# Fitting a nanobody to a Campylobacter hydrolase

A protein surface that mixes charged side chains, hydrophobic patches and exposed backbone poses an awkward chemical problem. Covering the greasy parts is usually favorable, but each polar group buried along the way gives up water and may need a new partner. A nanobody (VHH) faced such a surface on its target, a HAD-IB family hydrolase from Campylobacter. All structures and binding outcomes here were computed, and none was measured.

Target sequence: MNLVLFDFDGTITRDDSLLEFIAYVVGFKKFFRGIFLLSPILLAYKLKIISNNYTRRKLMKYFFAGMSVKNFNKICKKYSTTHIEDILKNSAMKKINNYKQNGDLVVIVTASLEDWLYPWCKANNLELLGTKIEKKDGVITGEIDGKNCYGIEKVRRIKETYDISKFDKIIAYGDSRGDKEMLKFADESYFRKFKD

Starting nanobody: QVQLVESGGGLVQAGGSLRLSCAASGRTLDDDSMGWFRQAPGKEREFVAAINASGGSTYYADSVKGRFTISRDNAKNTVYLQMNSLKPEDTAVYYCAAVKSHLLVLFASRYDYWGQGTQVTVSS

Here is the predicted structure of the unmutated complex.
Amino acid sequence: MNLVLFDFDGTITRDDSLLEFIAYVVGFKKFFRGIFLLSPILLAYKLKIISNNYTRRKLMKYFFAGMSVKNFNKICKKYSTTHIEDILKNSAMKKINNYKQNGDLVVIVTASLEDWLYPWCKANNLELLGTKIEKKDGVITGEIDGKNCYGIEKVRRIKETYDISKFDKIIAYGDSRGDKEMLKFADESYFRKFKD
Amino acid sequence: QVQLVESGGGLVQAGGSLRLSCAASGRTLDDDSMGWFRQAPGKEREFVAAINASGGSTYYADSVKGRFTISRDNAKNTVYLQMNSLKPEDTAVYYCAAVKSHLLVLFASRYDYWGQGTQVTVSS
């Protein structure tokens, strides 16, 4: 049995799933207004003044803080079951299905929130290591529960979760700086493999 | 109160079969990853098999692969271990374990709930 690791955004999808999900939850008008108001933070991130973790935390806090957990989960399930299929790369899904047919363990390792991605992962027999959003007293706080699943944190989460010695080979797919450590960790790695 | 209760153990001749059951009460297993572990006298507890919450992924220790099958029936709130081609070295107390997780869990330390165990004895 191999352990096969896929980044989600930009690797098996054509679009950034966090931004698509935010737009789905709040609608077009509020989404672009929020992106405009957050543009200094997004620019600071592009200039490498602030971290990926800080930037995603600010996005989630601005858009999601104060939402009820019950309503958030409802929207997450609907998005996961109706919209994720539209953004997938067919070549990536074909490869994933081949690994599953061979009896390999396929894991999605992503900075995206587990809440909206998990229903799709469950339906496709995929395991998921993603960023967790904090919930208190039935409300989304907008804070990350733990760390953003990005960079070295991806490797830490993989090693914490799986006994690496029990797998014949570790294979990884990624597309960005956030995947560098995961790709280096693997026995076989593929960068921006899927072009469709 | 959450309880896991193993059953189906006993004495069996080498080459025989047993089916272990793990029934849960006080908690539904729908969102739980499940594992089977065993401990022979004077030995450390060892991993046997695991199944994730959906049942889509399983993993087996090399010593039991091809002979044992883990399965789950969420409607009955029960996890099973089908043990075929039993050997004297399979003699142990078998423990069922559970944790709220969608992931396949292979580390014993990650399990929150444990059964009291059922004795399996394989005679030569």

Numbering runs sequentially along each chain and follows no antibody scheme. The nanobody met the target through its CDR2 and CDR3 loops. Each mutant was made from, and compared with, the working design, meaning the best sequence up to that point.

## CDR3 and the target's strand

L103E put a carboxylate in place of the nanobody's Leu103, a CDR3 residue that lay against target Glu127, Leu129 and Thr161. In the computational screen, it was predicted to leave binding about the same, and the working design stayed as it was. Glu103 still touched Leu129 and Thr161 but no longer Glu127, while nanobody Ser57 and Tyr59 picked up contacts with target Glu127 and Phe167, respectively. The position apparently did not require a purely hydrophobic side chain.

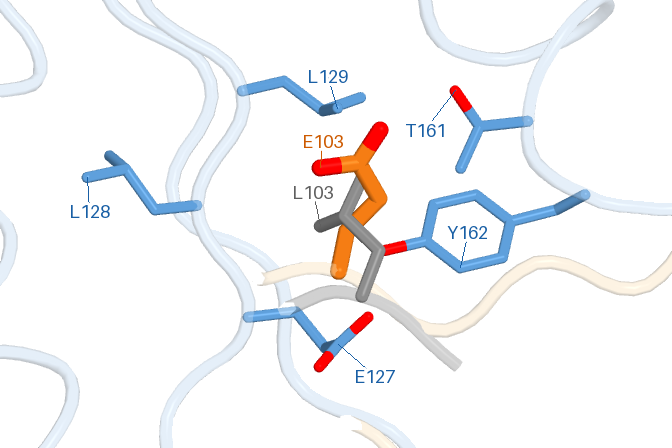
L103E, with the old side chain in gray, the new one in orange and target residues including Glu127, Leu129 and Thr161 in blue. Throughout, dashed lines are the polar contacts of just the one model drawn; the discussion ignores those that don't recur across predictions.

L103R gave the same leucine's position a long, positively charged side chain. This was a large predicted loss for binding, and the complex could not be modelled with confidence. Although target Glu127 was nearby, an opposite charge helps only if the geometry lets the two pair up, and arginine may have been too long to fit.

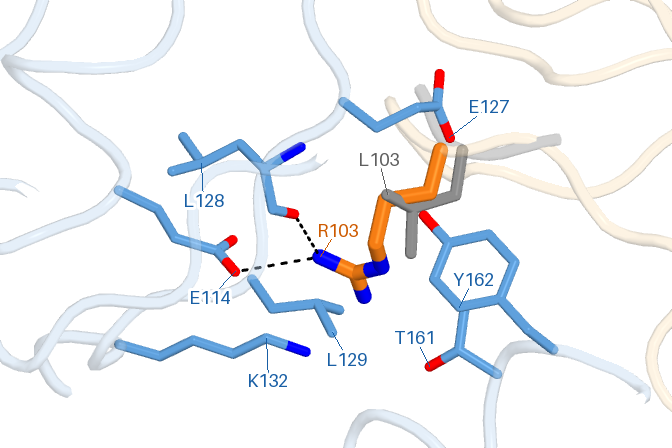
L103R among target residues Glu127, Leu128, Leu129 and Thr161.

H102Y+F107L changed two CDR3 rings at once. His102 had rested on target Tyr118 and hydrogen-bonded to the backbone of Leu128, while Phe107 had covered target Thr161, Tyr162 and Asp163. The mutant's predicted affinity fell sharply. No reliable binding geometry emerged, and the damage could have come from either replacement or both.

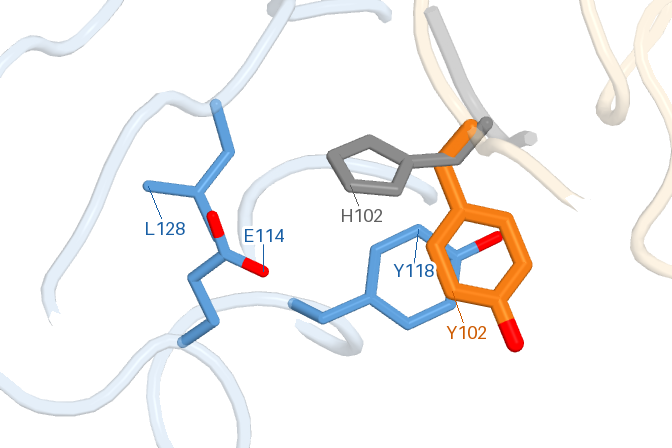
H102Y with target residues Glu114, Tyr118 and Leu128.

## Side-chain and backbone contacts in both loops

In CDR2, Y59Q replaced a tyrosine that sat against target Met1 and Lys166 and hydrogen-bonded to the Lys166 backbone. The replacement was predicted to weaken binding greatly, leaving the nanobody's placement uncertain. Glutamine can also form hydrogen bonds, so the missing ingredient was probably the broad face of the ring.

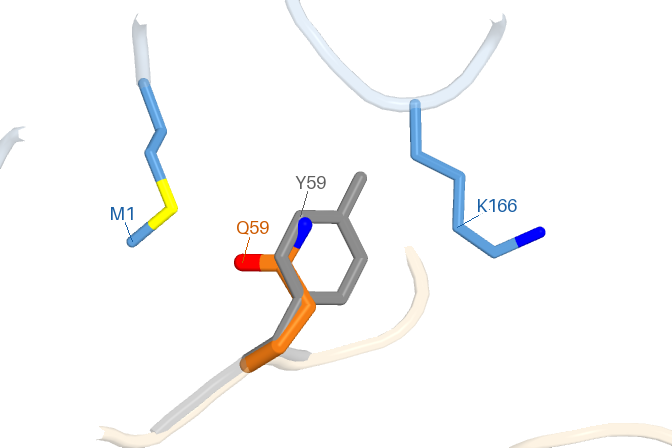
Y59Q laid onto the earlier design's pose, beside target Met1 and Lys166.

L104A shortened CDR3's Leu104, whose backbone formed a hydrogen bond to target Glu127. For modelled binding this was a major loss, with no dependable structure to inspect. Alanine has the same backbone, so that bond alone did not explain the result. The leucine side chain may have filled space or helped hold the loop in shape.

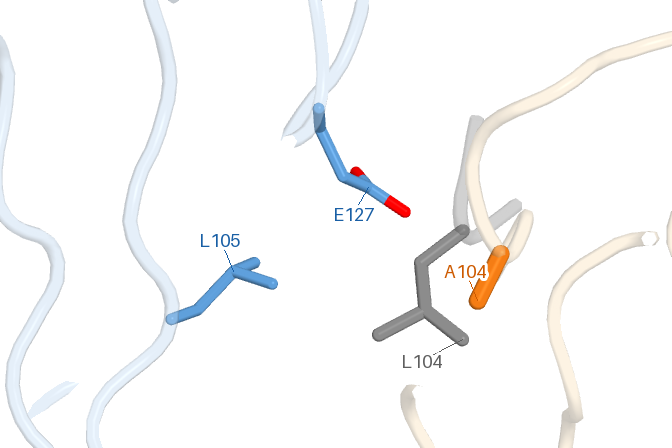
L104A laid onto the earlier design's pose, near target Leu105 and Glu127.

S54A+Y59F removed a hydroxyl from each of two CDR2 residues. Ser54 had only grazed target Lys122 and Asn125, whereas Tyr59 had lain on Met1 and Lys166 and bonded to the latter's backbone. Predicted affinity rose, and this mutant became the working design.

Ala54 settled against target Lys122. Phe59 gave up the hydrogen bond but kept Met1 and Lys166 and added target Phe167. Much of a lysine side chain is hydrocarbon, so both sites may have suited a nonpolar partner, though neither replacement could be credited separately.

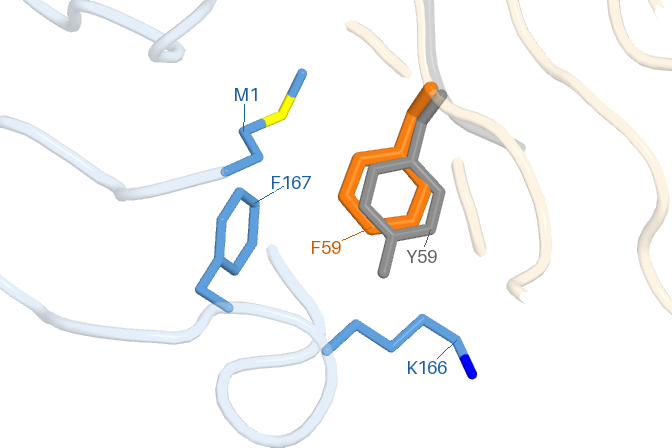
Y59F with target residues Met1, Lys166 and Phe167.

L103Q brought a neutral amide to the CDR3 position where leucine touched target Glu127, Leu129 and Thr161. The screen predicted stronger binding, and the replacement was carried forward alongside S54A+Y59F.

Gln103 lay against target Leu128, Leu129 and Thr161 and hydrogen-bonded to the Leu128 backbone, while nanobody His102 lost its own bond to that residue. Glutamine is about the size of glutamate but can donate a hydrogen bond, and it does so without arginine's length or charge. That combination plausibly suited a partly buried stretch of backbone.

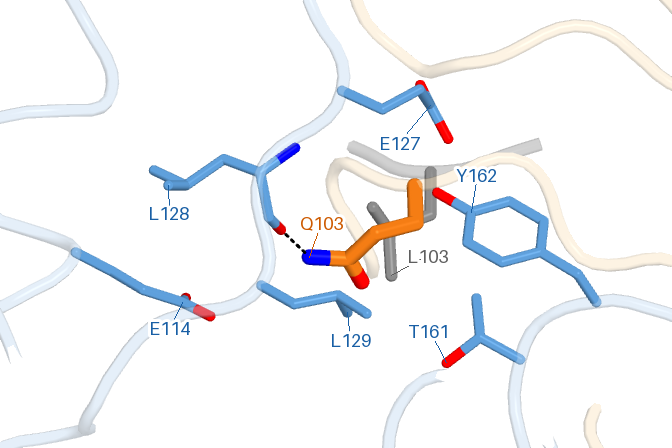
L103Q beside target residues Glu127, Leu128, Leu129 and Thr161.

## Around the target's Asp163 and Phe167

F59N+F107D exchanged two nanobody phenylalanines for small polar residues. Phe59 had contacted target Met1, Lys166 and Phe167, and Phe107 had spanned the target from Glu160 to Asp163. The pair was a heavy loss for predicted binding and yielded no trustworthy model. Both rings were gone, and Asp107 may also have been repelled by the target's nearby carboxylates, but these effects could not be separated.

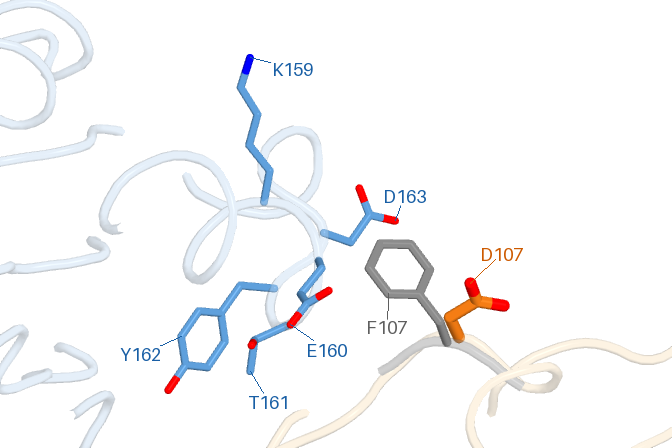
F107D laid onto the earlier design's pose, with target Glu160, Thr161, Tyr162 and Asp163.

L106F enlarged CDR3's Leu106, which in the working design leaned on target Asp163. Predicted affinity went down, so the leucine stayed. Yet Phe106 reached target Tyr162, Asp163, Lys166 and Phe167. Elsewhere, nanobody Asp31 gained a salt bridge to target Lys122, nanobody Asn52 pressed against Glu127, and the backbone of nanobody Gly56 bonded to target Asn125. These added contacts did not account for the decline, a reminder that touching more of a target need not mean fitting it better.

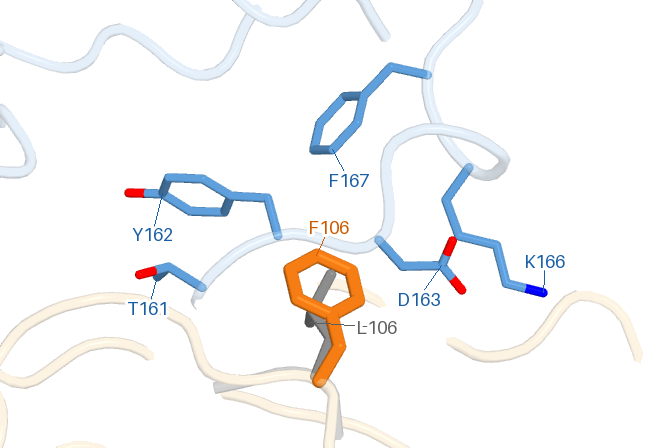
L106F with target residues Tyr162, Asp163, Lys166 and Phe167.

F59W placed a larger ring system where the nanobody's Phe59 met target Met1, Lys166 and Phe167. Binding was predicted to be much weaker. Trp59 touched the same residues, but nanobody Leu106 lost its contact with target Asp163. The bulkier indole may have disturbed the way CDR3 sat on the neighboring surface.

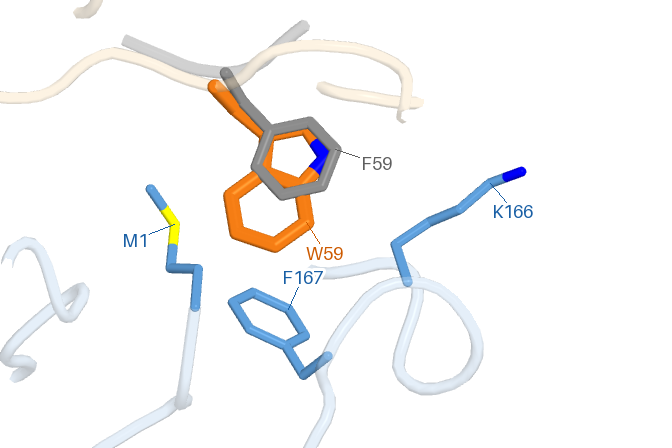
F59W beside target residues Met1, Lys166 and Phe167.

## The CDR2 edge

A54L+G56S added bulk at nanobody Ala54, which rested on target Lys122, and at Gly56, which just brushed target Asn125. This was a large loss for computed binding. Leu54 still met Lys122 and Ser56 now lay against Asn125, so the contacts offered no clear reason. Leucine may have been too big, or the loop may have needed a backbone shape that glycine adopts most easily.

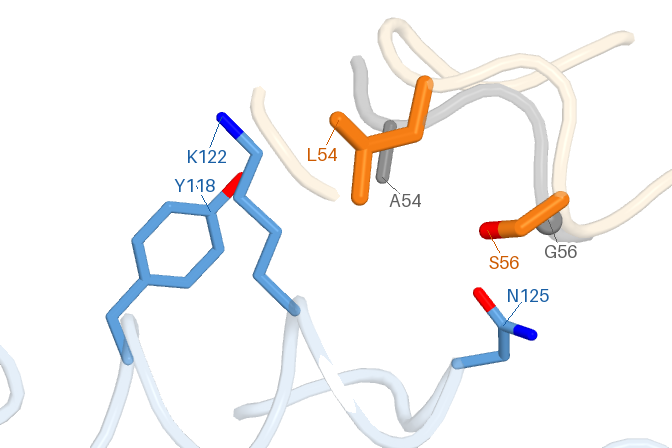
A54L+G56S with target residues Tyr118, Lys122 and Asn125.

T58W put tryptophan in place of nanobody Thr58, which made only glancing contact with target Met1. The mutant gained predicted affinity and became the working design. Trp58 hardly touched Met1 either, so direct contact did not explain the gain. An indirect effect on the shape or orientation of CDR2 was one possibility.

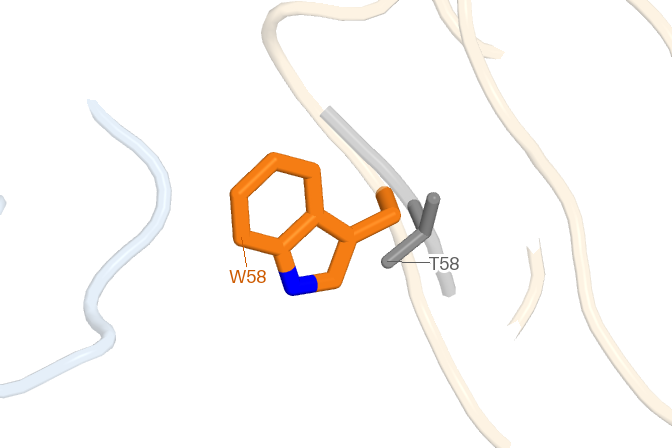
T58W, with no target residue close enough to be drawn.

## From the target's strand to the loop at Tyr162 and beyond

F107H introduced a smaller, polar ring where CDR3's Phe107 covered target Thr161, Tyr162 and Asp163. In the screen, it was predicted to weaken binding. His107 hydrogen-bonded to the Tyr162 backbone and stayed against Tyr162 and Asp163, but lost Thr161. The new bond seemingly did not repay the loss of nonpolar coverage.

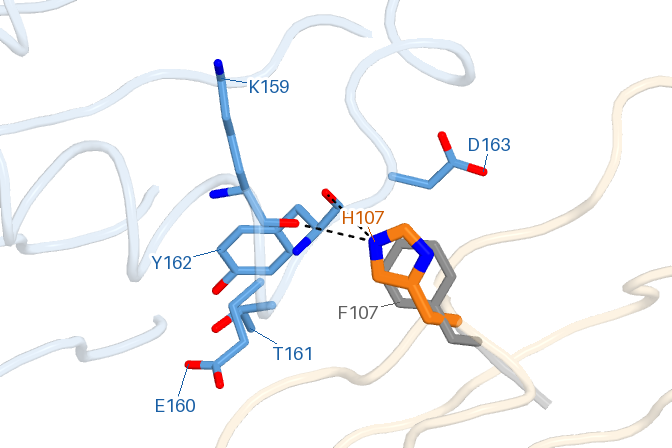
F107H with target residues Thr161, Tyr162 and Asp163.

G56S+Q103K altered both loops. Nanobody Gly56 had skimmed target Asn125, and Gln103 had bonded to the target's Leu128 backbone while touching Leu129 and Thr161. Together the replacements were a severe loss for predicted binding, and no convincing arrangement of the complex was found. Lysine echoed the earlier arginine result, suggesting that long cationic side chains fit poorly at 103. However, G56S had also appeared in another much weaker mutant and could have shared the blame.

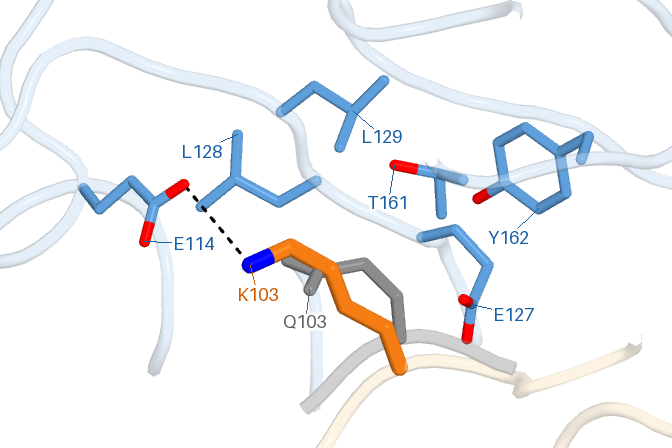
Q103K among target residues Glu127, Leu128, Leu129 and Thr161.

F107L, this time alone, swapped the nanobody ring lying on target Thr161, Tyr162 and Asp163 for a branched aliphatic group. Predicted affinity dropped. Leu107 made only faint contact with target Glu160 and Asp163. Taken with the histidine result, this suggested that the site preferred a side chain that was both broad and nonpolar.

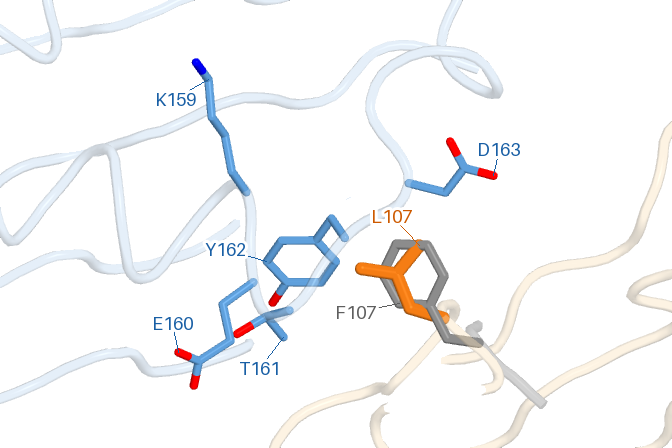
F107L with target residues Glu160, Thr161, Tyr162 and Asp163.

F59H put an imidazole where the nanobody's Phe59 lay against target Met1, Lys166 and Phe167. The replacement was predicted to weaken binding substantially, and the nanobody could not be placed reliably. Histidine was probably too small and polar for a patch built from methionine, phenylalanine and the stem of a lysine.

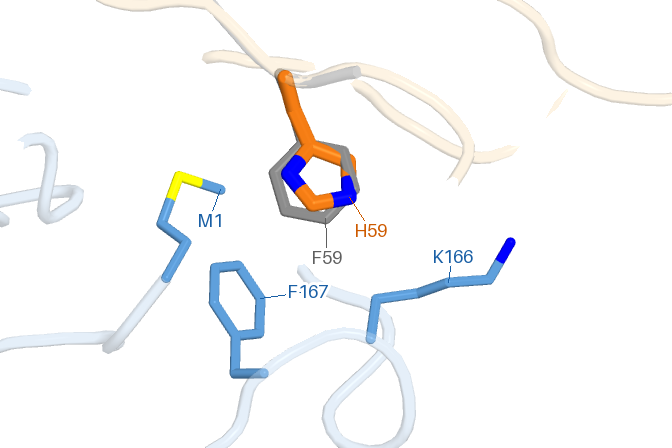
F59H beside target residues Met1, Lys166 and Phe167.

## The whole interface

The best design overall carried S54A+T58W+Y59F+L103Q. Its predicted binding was far better than that of the starting nanobody, although confidence in the modelled interface was only moderate.

Final nanobody: QVQLVESGGGLVQAGGSLRLSCAASGRTLDDDSMGWFRQAPGKEREFVAAINAAGGSWFYADSVKGRFTISRDNAKNTVYLQMNSLKPEDTAVYYCAAVKSHQLVLFASRYDYWGQGTQVTVSS

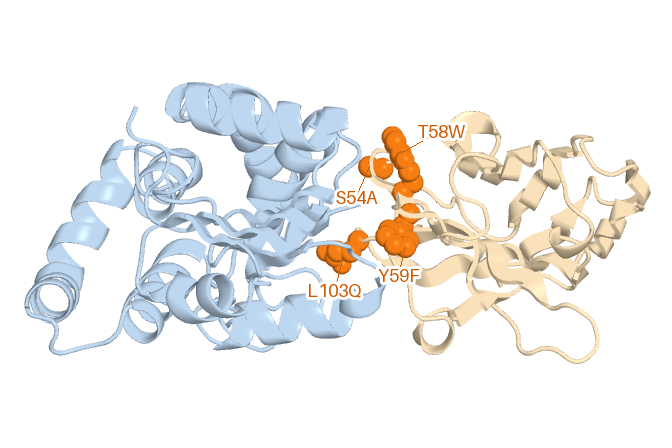
The final complex, with the target in pale blue, the nanobody in pale orange and the side chains that differ from the start as orange spheres.

The predictions favored a binder with two phenyl rings, Phe59 on the target's Met1, Lys166 and Phe167, and Phe107 across its Thr161, Tyr162 and Asp163. At binder position 103 they favored a neutral glutamine able to bond to the target's Leu128 backbone. Leucine was preferred to alanine at 104, where it met target Leu105 and Glu127, and to phenylalanine at 106, where it met target Asp163 and Phe167.

Around that core, binder His102 rested on target Tyr118, while binder Asn52 and Arg110, neither of them varied, hydrogen-bonded to target Glu127 and the Glu160 backbone, respectively. The favored CDR2 had small residues at 54 and 56, on the evidence of paired replacements only, and a tryptophan at 58 whose role remained unexplained.

The predictions argued against polar or oversized residues at 59, against giving up the phenyl ring at 107, and against long, positively charged side chains at 103. They did not reward extra contacts or hydrogen bonds for their own sake, and generally favored side chains whose size and polarity matched the surface beneath them.